Binding an arginine-rich face of cysteine dioxygenase

How do you hold on to a surface that offers mostly charged and polar groups? Our target, cysteine dioxygenase from Actinomycetes, presents arginine-rich strands beside a helix. Water suits such a surface well, so a binder has to replace the interactions it displaces.

Here is the target: MSAPVRASRPARPSASRTATVHARPVAAPTPYDLQDLQELTREIAADVRAGRHGVVVDPDRRWYRLLRSDGLVDVWLISWATEQIAELHDHAGSIGALTVVSGTLTERRWGGPAGLRTRTLRHGRGAAFPLGHVHDVANTADEAAVSVHAYSPPLSAMSYYEVEDVPATAGHQRLRRSRTELVQPGQGVG

And here is our starting binder, a 123-residue nanobody: QLQLVESGGGLVQAGGSLRLSCTASGFFFTMGWFRQGPGKEREFVASISSSDGSTNYADSVKGRFTISRDNAKNTLYLQMNSLKSEDTAVYYCAASSAYGPGPLRDRSLVDYWGKGTRVTVSS

The predicted pose of the binder on its target:
Amino acid sequence: MSAPVRASRPARPSASRTATVHARPVAAPTPYDLQDLQELTREIAADVRAGRHGVVVDPDRRWYRLLRSDGLVDVWLISWATEQIAELHDHAGSIGALTVVSGTLTERRWGGPAGLRTRTLRHGRGAAFPLGHVHDVANTADEAAVSVHAYSPPLSAMSYYEVEDVPATAGHQRLRRSRTELVQPGQGVG
Amino acid sequence: QLQLVESGGGLVQAGGSLRLSCTASGFFFTMGWFRQGPGKEREFVASISSSDGSTNYADSVKGRFTISRDNAKNTLYLQMNSLKSEDTAVYYCAASSAYGPGPLRDRSLVDYWGKGTRVTVSS
Repeated sequence: MSAPVRASRPARPSASRTATVHARPVAAPTPYDLQDLQELTREIAADVRAGRHGVVVDPDRRWYRLLRSDGLVDVWLISWATEQIAELHDHAGSIGALTVVSGTLTERRWGGPAGLRTRTLRHGRGAAFPLGHVHDVANTADEAAVSVHAYSPPLSAMSYYEVEDVPATAGHQRLRRSRTELVQPGQGVG
Repeated sequence: QLQLVESGGGLVQAGGSLRLSCTASGFFFTMGWFRQGPGKEREFVASISSSDGSTNYADSVKGRFTISRDNAKNTLYLQMNSLKSEDTAVYYCAASSAYGPGPLRDRSLVDYWGKGTRVTVSS
């Protein structure tokens, strides 16, 4: 449920004037840092590769399952059929990390006025998300992907964004917040 | 503002040694070095992961270059020994929030680049 976004839509950014894009949440207390979260997602990714967690690939919507929830961290297992996407979003007051178990995911992350910057995360790789990280994640390959995501504190909301050209400054882009969704345990696609 | 500042470049004779440094203003999971020689594309040299300490090298520098990282000083190093004229290039520090084994060979993984430091190896 958390981090999951309905399939099939593109687009994303981050910028030096992010205060106008979204209200930055006050950093919530968490005992986990980004290194802790990357270690956790890598450990659980190894469990998934070893067959300790079942995975379903649903062609109609991004499939996910909550593996751990203890008030301090939530850990999600997510599968991605081809072309499925988590649209351009942030993680509100949470930091996070993902590790790719199998397949390949494409991340576009907001890098400032020059816009979105694309990278490919192949199996065994992952990425960390500090506060204020804005990105989308998609399976742009021709095989299914599986990933493990952790958020601390547990993800409570996600804001979604559109990228816009700045009319007065050629080549510059900005983020526009389009909506904010609350995230609740057990709730379906938001 | 996150910044990467390289130092240590210069002119050195073939067979000599040079040590490059890169100071980062923030934490990154993976850091590395790329270089761009005259008339060439920017190419991977070496990377080091903070997640497991693993290092990776381009074949052309393996055995001659050593990458290391001092997390307390937030500084990345490249010790270059047995330098050849082919090592002449601008060397760029690179940093990424991506982690995992294998080289930082795919430059699309890089979040930040330094300005570069020039190394010239004379014969």

Numbering runs sequentially along each chain, with no antibody scheme. All the structures and outcomes we discuss are computed predictions, not laboratory measurements.

At the start, binder F29 and Y99 sit where the target's helix meets a strand, while binder residues 109 to 111 lie against arginines. Each step makes mutations in the best nanobody so far, which we call the parent.

Step 1. D111Y, placed in the parent, is predicted to shift binding very unfavorably. Binder D111 forms salt bridges with target R109 and R119, and its backbone hydrogen-bonds to R117. The variant cannot be placed reliably on the target, probably because neutral tyrosine cannot replace that charge pairing.

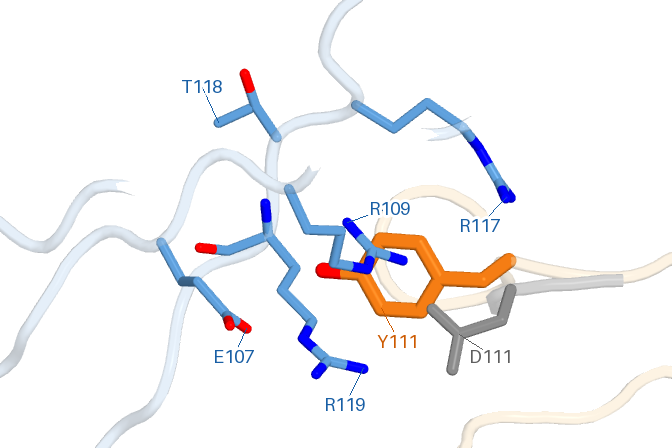
D111Y overlaid on the parent's pose, with the old side chain gray, the new one orange, and target residues including R109, R117 and R119 blue. Here and below, any dashes link polar atoms that lie close in one sampled model; the text counts only contacts that most of the models share.

Step 2. The A98Y+S108Y+D111Q variant's engagement with the target likely fades sharply. Binder A98 and S108 only graze the strands around target R119, and the variant has no dependable pose. The tyrosines may crowd the interface, but losing the charge at 111 again could be enough.

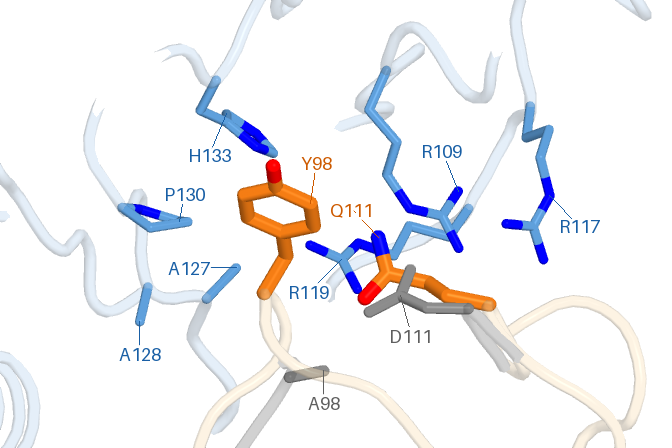
A98Y+D111Q overlaid near target R109, R117, R119 and A127.

Step 3. If G100N+L109W goes ahead, we expect the parent to be much the better binder. Binder L109 rests against target R119 and R125, while G100 skims target G124 and R125. With no trustworthy placement, we can only suspect excess bulk or the loss of glycine's backbone freedom.

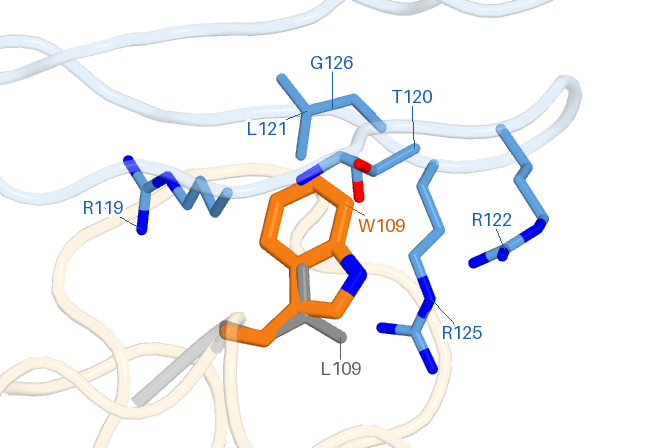
L109W overlaid near target R119 and R125.

Step 4. What P101T+G102W does to predicted binding is weaken it greatly. Both original residues just brush target R125, so contacts explain little, and the variant's position is uncertain. Proline and glycine may help shape this binder loop.

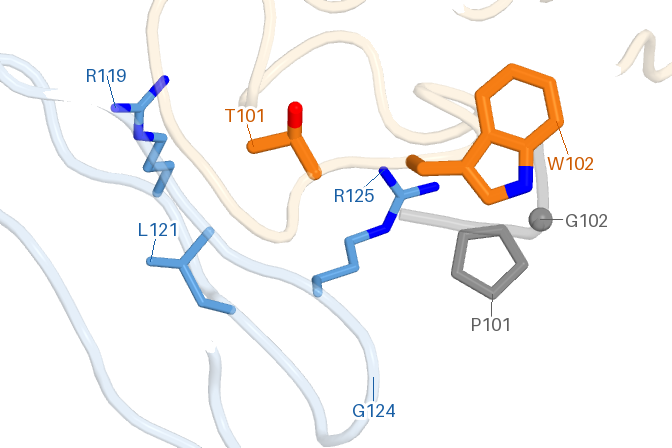
P101T+G102W overlaid near target G124 and R125.

Step 5. One would expect Y99L+S108M to bind far more weakly than the parent. Binder Y99 nestles against target Q38, R42 and G126 to A128, hydrogen-bonding to target T41, T99 and the L98 backbone. Leucine has neither ring nor hydroxyl, and no convincing complex emerges. Still, we cannot exclude an effect at the lightly engaged position 108.

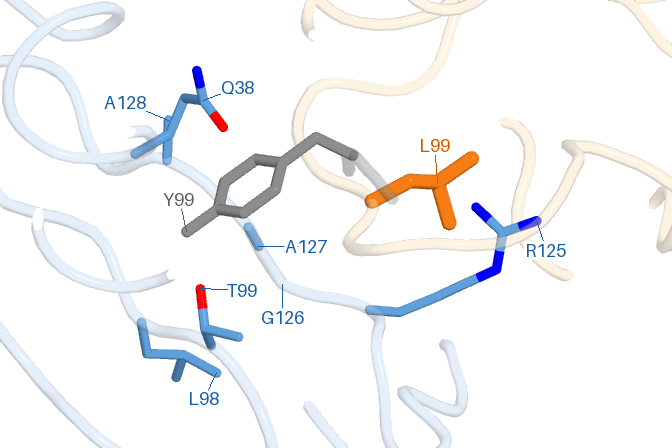
Y99L overlaid near target Q38, L98, T99 and G126.

Step 6. Y99V may render the nanobody far less potent at binding, the prediction says. Here position 99 changes alone, and that suffices to lose a reliable pose. Valine could in principle keep the backbone hydrogen bond with target G126, so the missing side-chain contacts are the likelier cause.

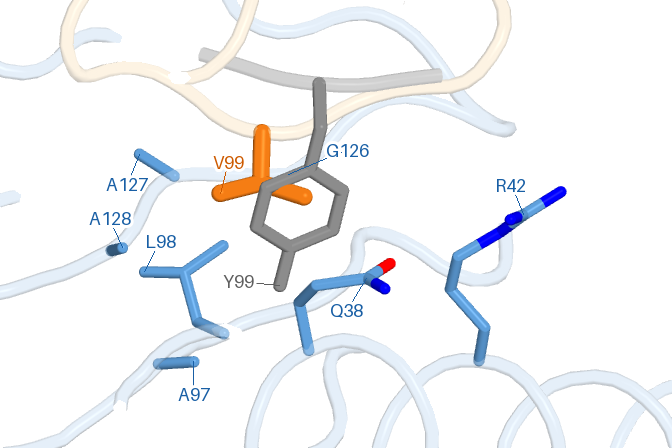
Y99V overlaid near target Q38, R42 and G126.

Step 7. F29L+P103Q+Y112L shifts modelled binding strongly for the worse. Binder F29 lies against target L34, Q35, Q38 and A128, whereas P103 and Y112 hardly reach the target. Lost aromatic packing is a plausible cause, but with three mutations and no clear pose we cannot assign blame.

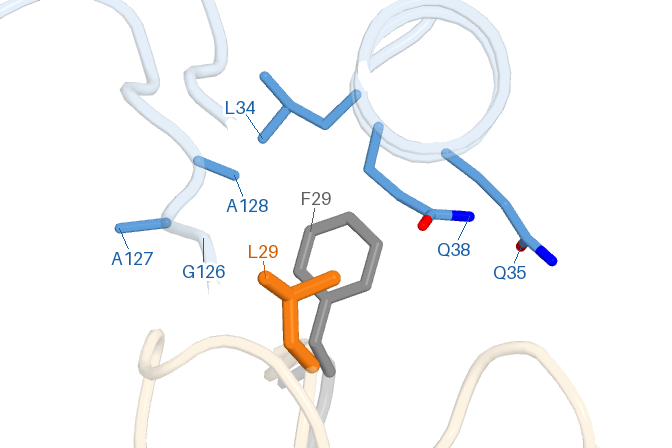
F29L overlaid near target L34, Q35, Q38 and A128.

Step 8. With F27H+V110Y+D111F, predicted engagement falls steeply. Binder F27 only grazes target Q35, and V110 bonds to target R109 and R117 through its backbone. The variant has no settled placement, and as in step 1 it lacks the carboxylate at 111, which may account for the result.

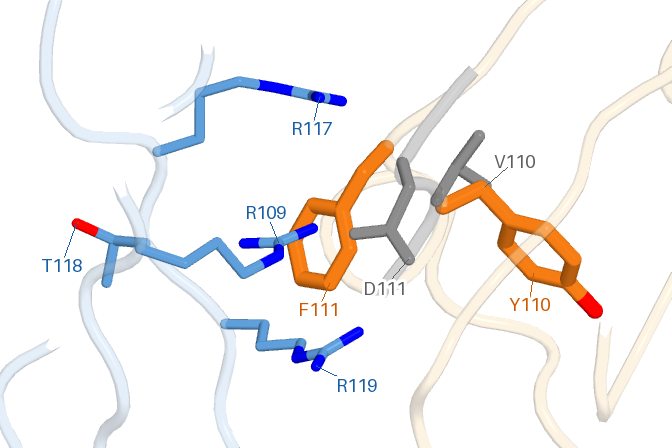
V110Y+D111F overlaid near target R109, R117 and R119.

Step 9. If we make S51N+S97G, the parent is predicted to remain the better binder, by a plain but smaller margin. Binder S51 lightly touches the helix, while S97 hydrogen-bonds to target R119 and pairs backbones with A128. Glycine might loosen that segment, though the new contacts are uncertain.

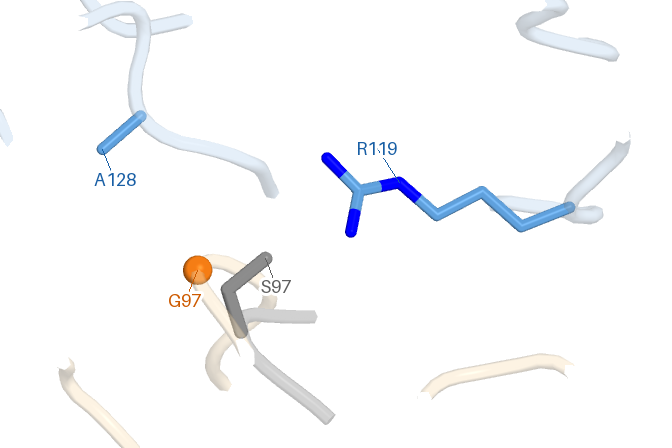
S97G with target R119 and A128.

Step 10. What S108K does to computed binding is weaken it severely. Binder S108 makes only glancing contact with target R109 and T118 to T120, yet lysine here leaves no credible pose. Repulsion from the nearby arginines is a reasonable inference.

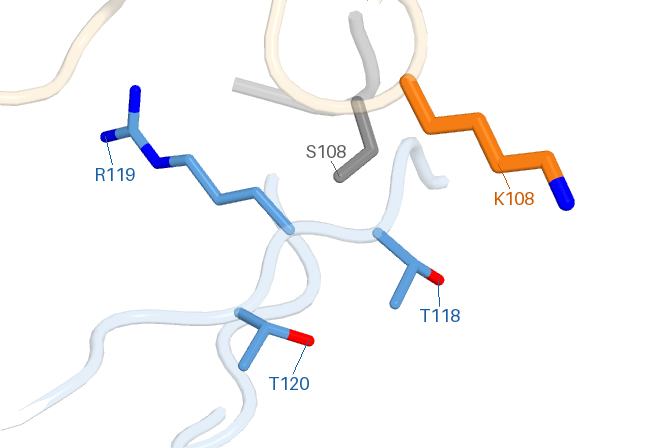
S108K overlaid near target T118, R119 and T120.

Step 11. We would expect D52K+Y99K to bind much more weakly than the parent. Binder D52 has no lasting target contact, but Y99 has an extensive set, and the variant finds no secure position. Losing the ring could suffice, and extra positive charge probably suits this surface poorly.

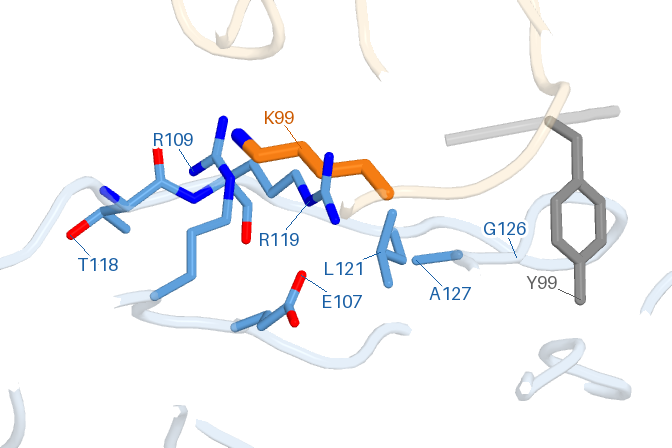
Y99K overlaid on the parent's pose, with target R109, R119, G126 and A127.

Step 12. S108R may make the nanobody a far less potent binder, by prediction. Serine's light contact again gives way to an unresolved complex. Lysine and arginine have now each been tried alone, which strengthens the case against positive charge beside target R109 and R119.

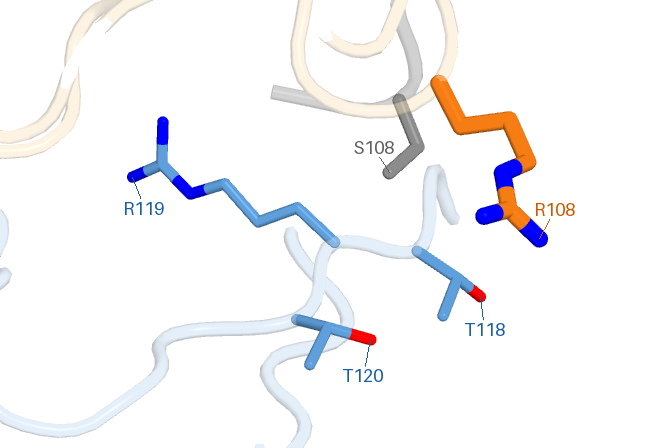
S108R overlaid near target T118, R119 and T120.

Step 13. Y99W+G102S+S108E, placed in the parent, shifts predicted binding favorably. W99 gives up tyrosine's side-chain hydrogen bonds but keeps its packing partners and the backbone bond with target G126, suggesting that a broad ring can do without the hydroxyl. E108 packs against target R119 and T120, hydrogen-bonds to T120, and bonds through its backbone to R109. Its charge plausibly suits the arginines, although no salt bridge appears. Target R125 gains a hydrogen bond from the S102 backbone and a salt bridge with binder D106, while binder P101 settles against target G124. No single mutation can take the credit, and all three enter the new parent.

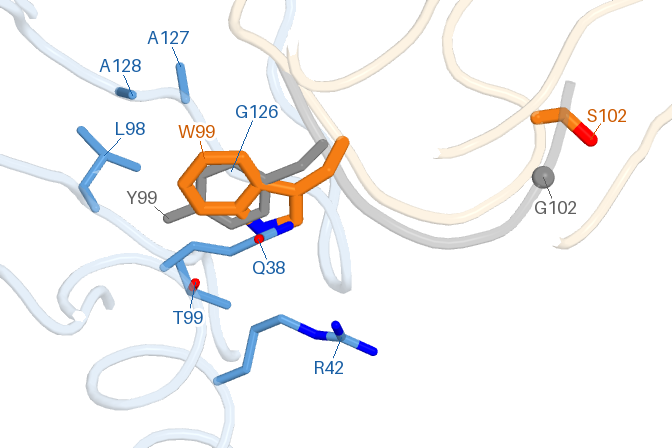
Y99W+G102S with target Q38, R42 and G126 to A128.

Step 14. The S51I+S97L variant's modelled engagement likely intensifies. L97 keeps the backbone pairing with target A128 and trades a hydrogen bond to R119 for packing against P130, a natural nonpolar partner for leucine. I51 only brushes target Q38. The new packing may outweigh the loss of binder S102's bond to target R125 and of a salt bridge between binder D106 and target R122, though neither mutation is tested alone. We carry both forward.

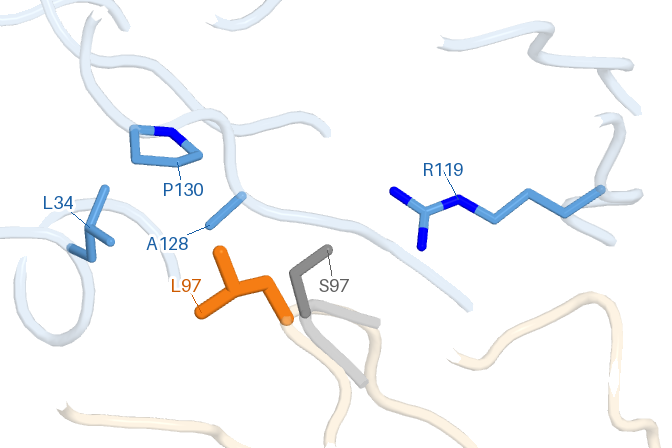
S97L with target L34, R119, A128 and P130.

Step 15. If W99N+G100S+V110E goes ahead, the parent is expected to be the better binder by far. Asparagine cannot cover the surface that W99 occupies between helix and strand, which may explain why no firm pose results. G100 makes scant contact and V110 bonds to target R109 through its backbone, but those mutations could also disturb the loop.

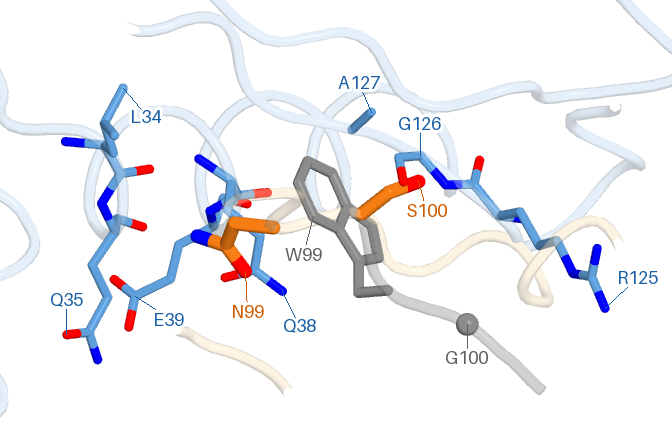
W99N+G100S overlaid near target Q38, R125 and G126.

Step 16. What F27T does to predicted binding is strengthen it. In this parent, binder F27 leans on target Q35. Threonine makes no steady contact, but binder I51 now packs against target Q38. Perhaps removing the ring lets the nanobody sit better against the helix, though the contacts do not settle this. F27T joins the parent.

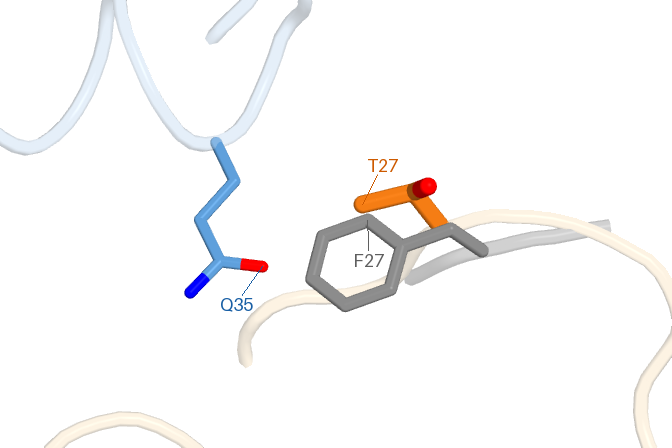
F27T with target Q35.

Step 17. One would expect F29L+W99F+E108D to bind far more weakly than the parent. Each side chain shrinks, and each loses packing: L29 with target L34 and A128, F99 with target A128, and D108 with target R119. Binder D106 also loses its salt bridge to target R125. Similar chemistry with shorter reach seems insufficient, at least in combination, so we keep the parent.

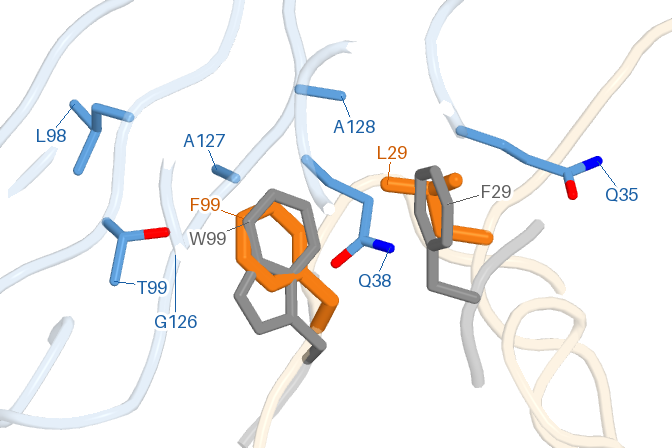
F29L+W99F with target Q35, Q38 and G126 to A128.

Our best design therefore carries F27T+S51I+S97L+Y99W+G102S+S108E, and it is predicted to bind far better than the starting nanobody.

Its sequence is: QLQLVESGGGLVQAGGSLRLSCTASGTFFTMGWFRQGPGKEREFVASISSIDGSTNYADSVKGRFTISRDNAKNTLYLQMNSLKSEDTAVYYCAASLAWGPSPLRDRELVDYWGKGTRVTVSS

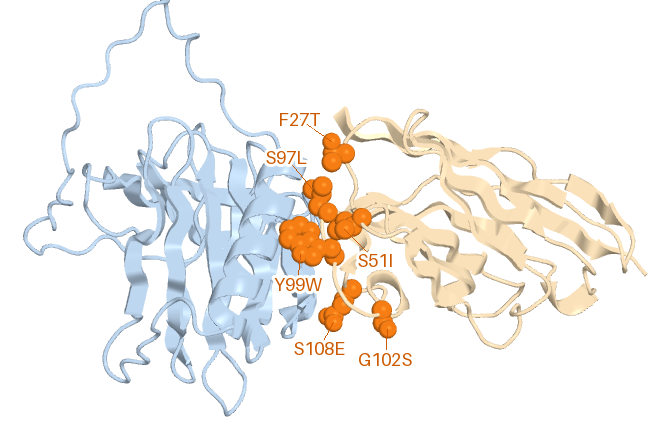
The whole final complex, with the target pale blue, the binder pale orange and the side chains that differ from the start as orange spheres.

So what does this target want? Between its helix and strand, the predictions favor a large aromatic at binder position 99, tryptophan in the best design. Around it they favor nonpolar packing from F29, I51 and L97, with threonine preferred to phenylalanine at 27. The backbones of binder 97 and 99 pair with target A128 and G126.

Along the arginines, they favor well-placed acids: binder D111 bridging target R109 and R119, binder D106 bridging target R122 and R125 in the final complex, and binder E108 lying against target R119. Binder P101, L109 and V110 add packing or backbone hydrogen bonds.

They disfavor replacing the acid at 111, putting positive charge at 108, and using a small or nonaromatic residue at 99. Shortening F29 or E108 also looks risky, although that evidence comes only from combined mutations.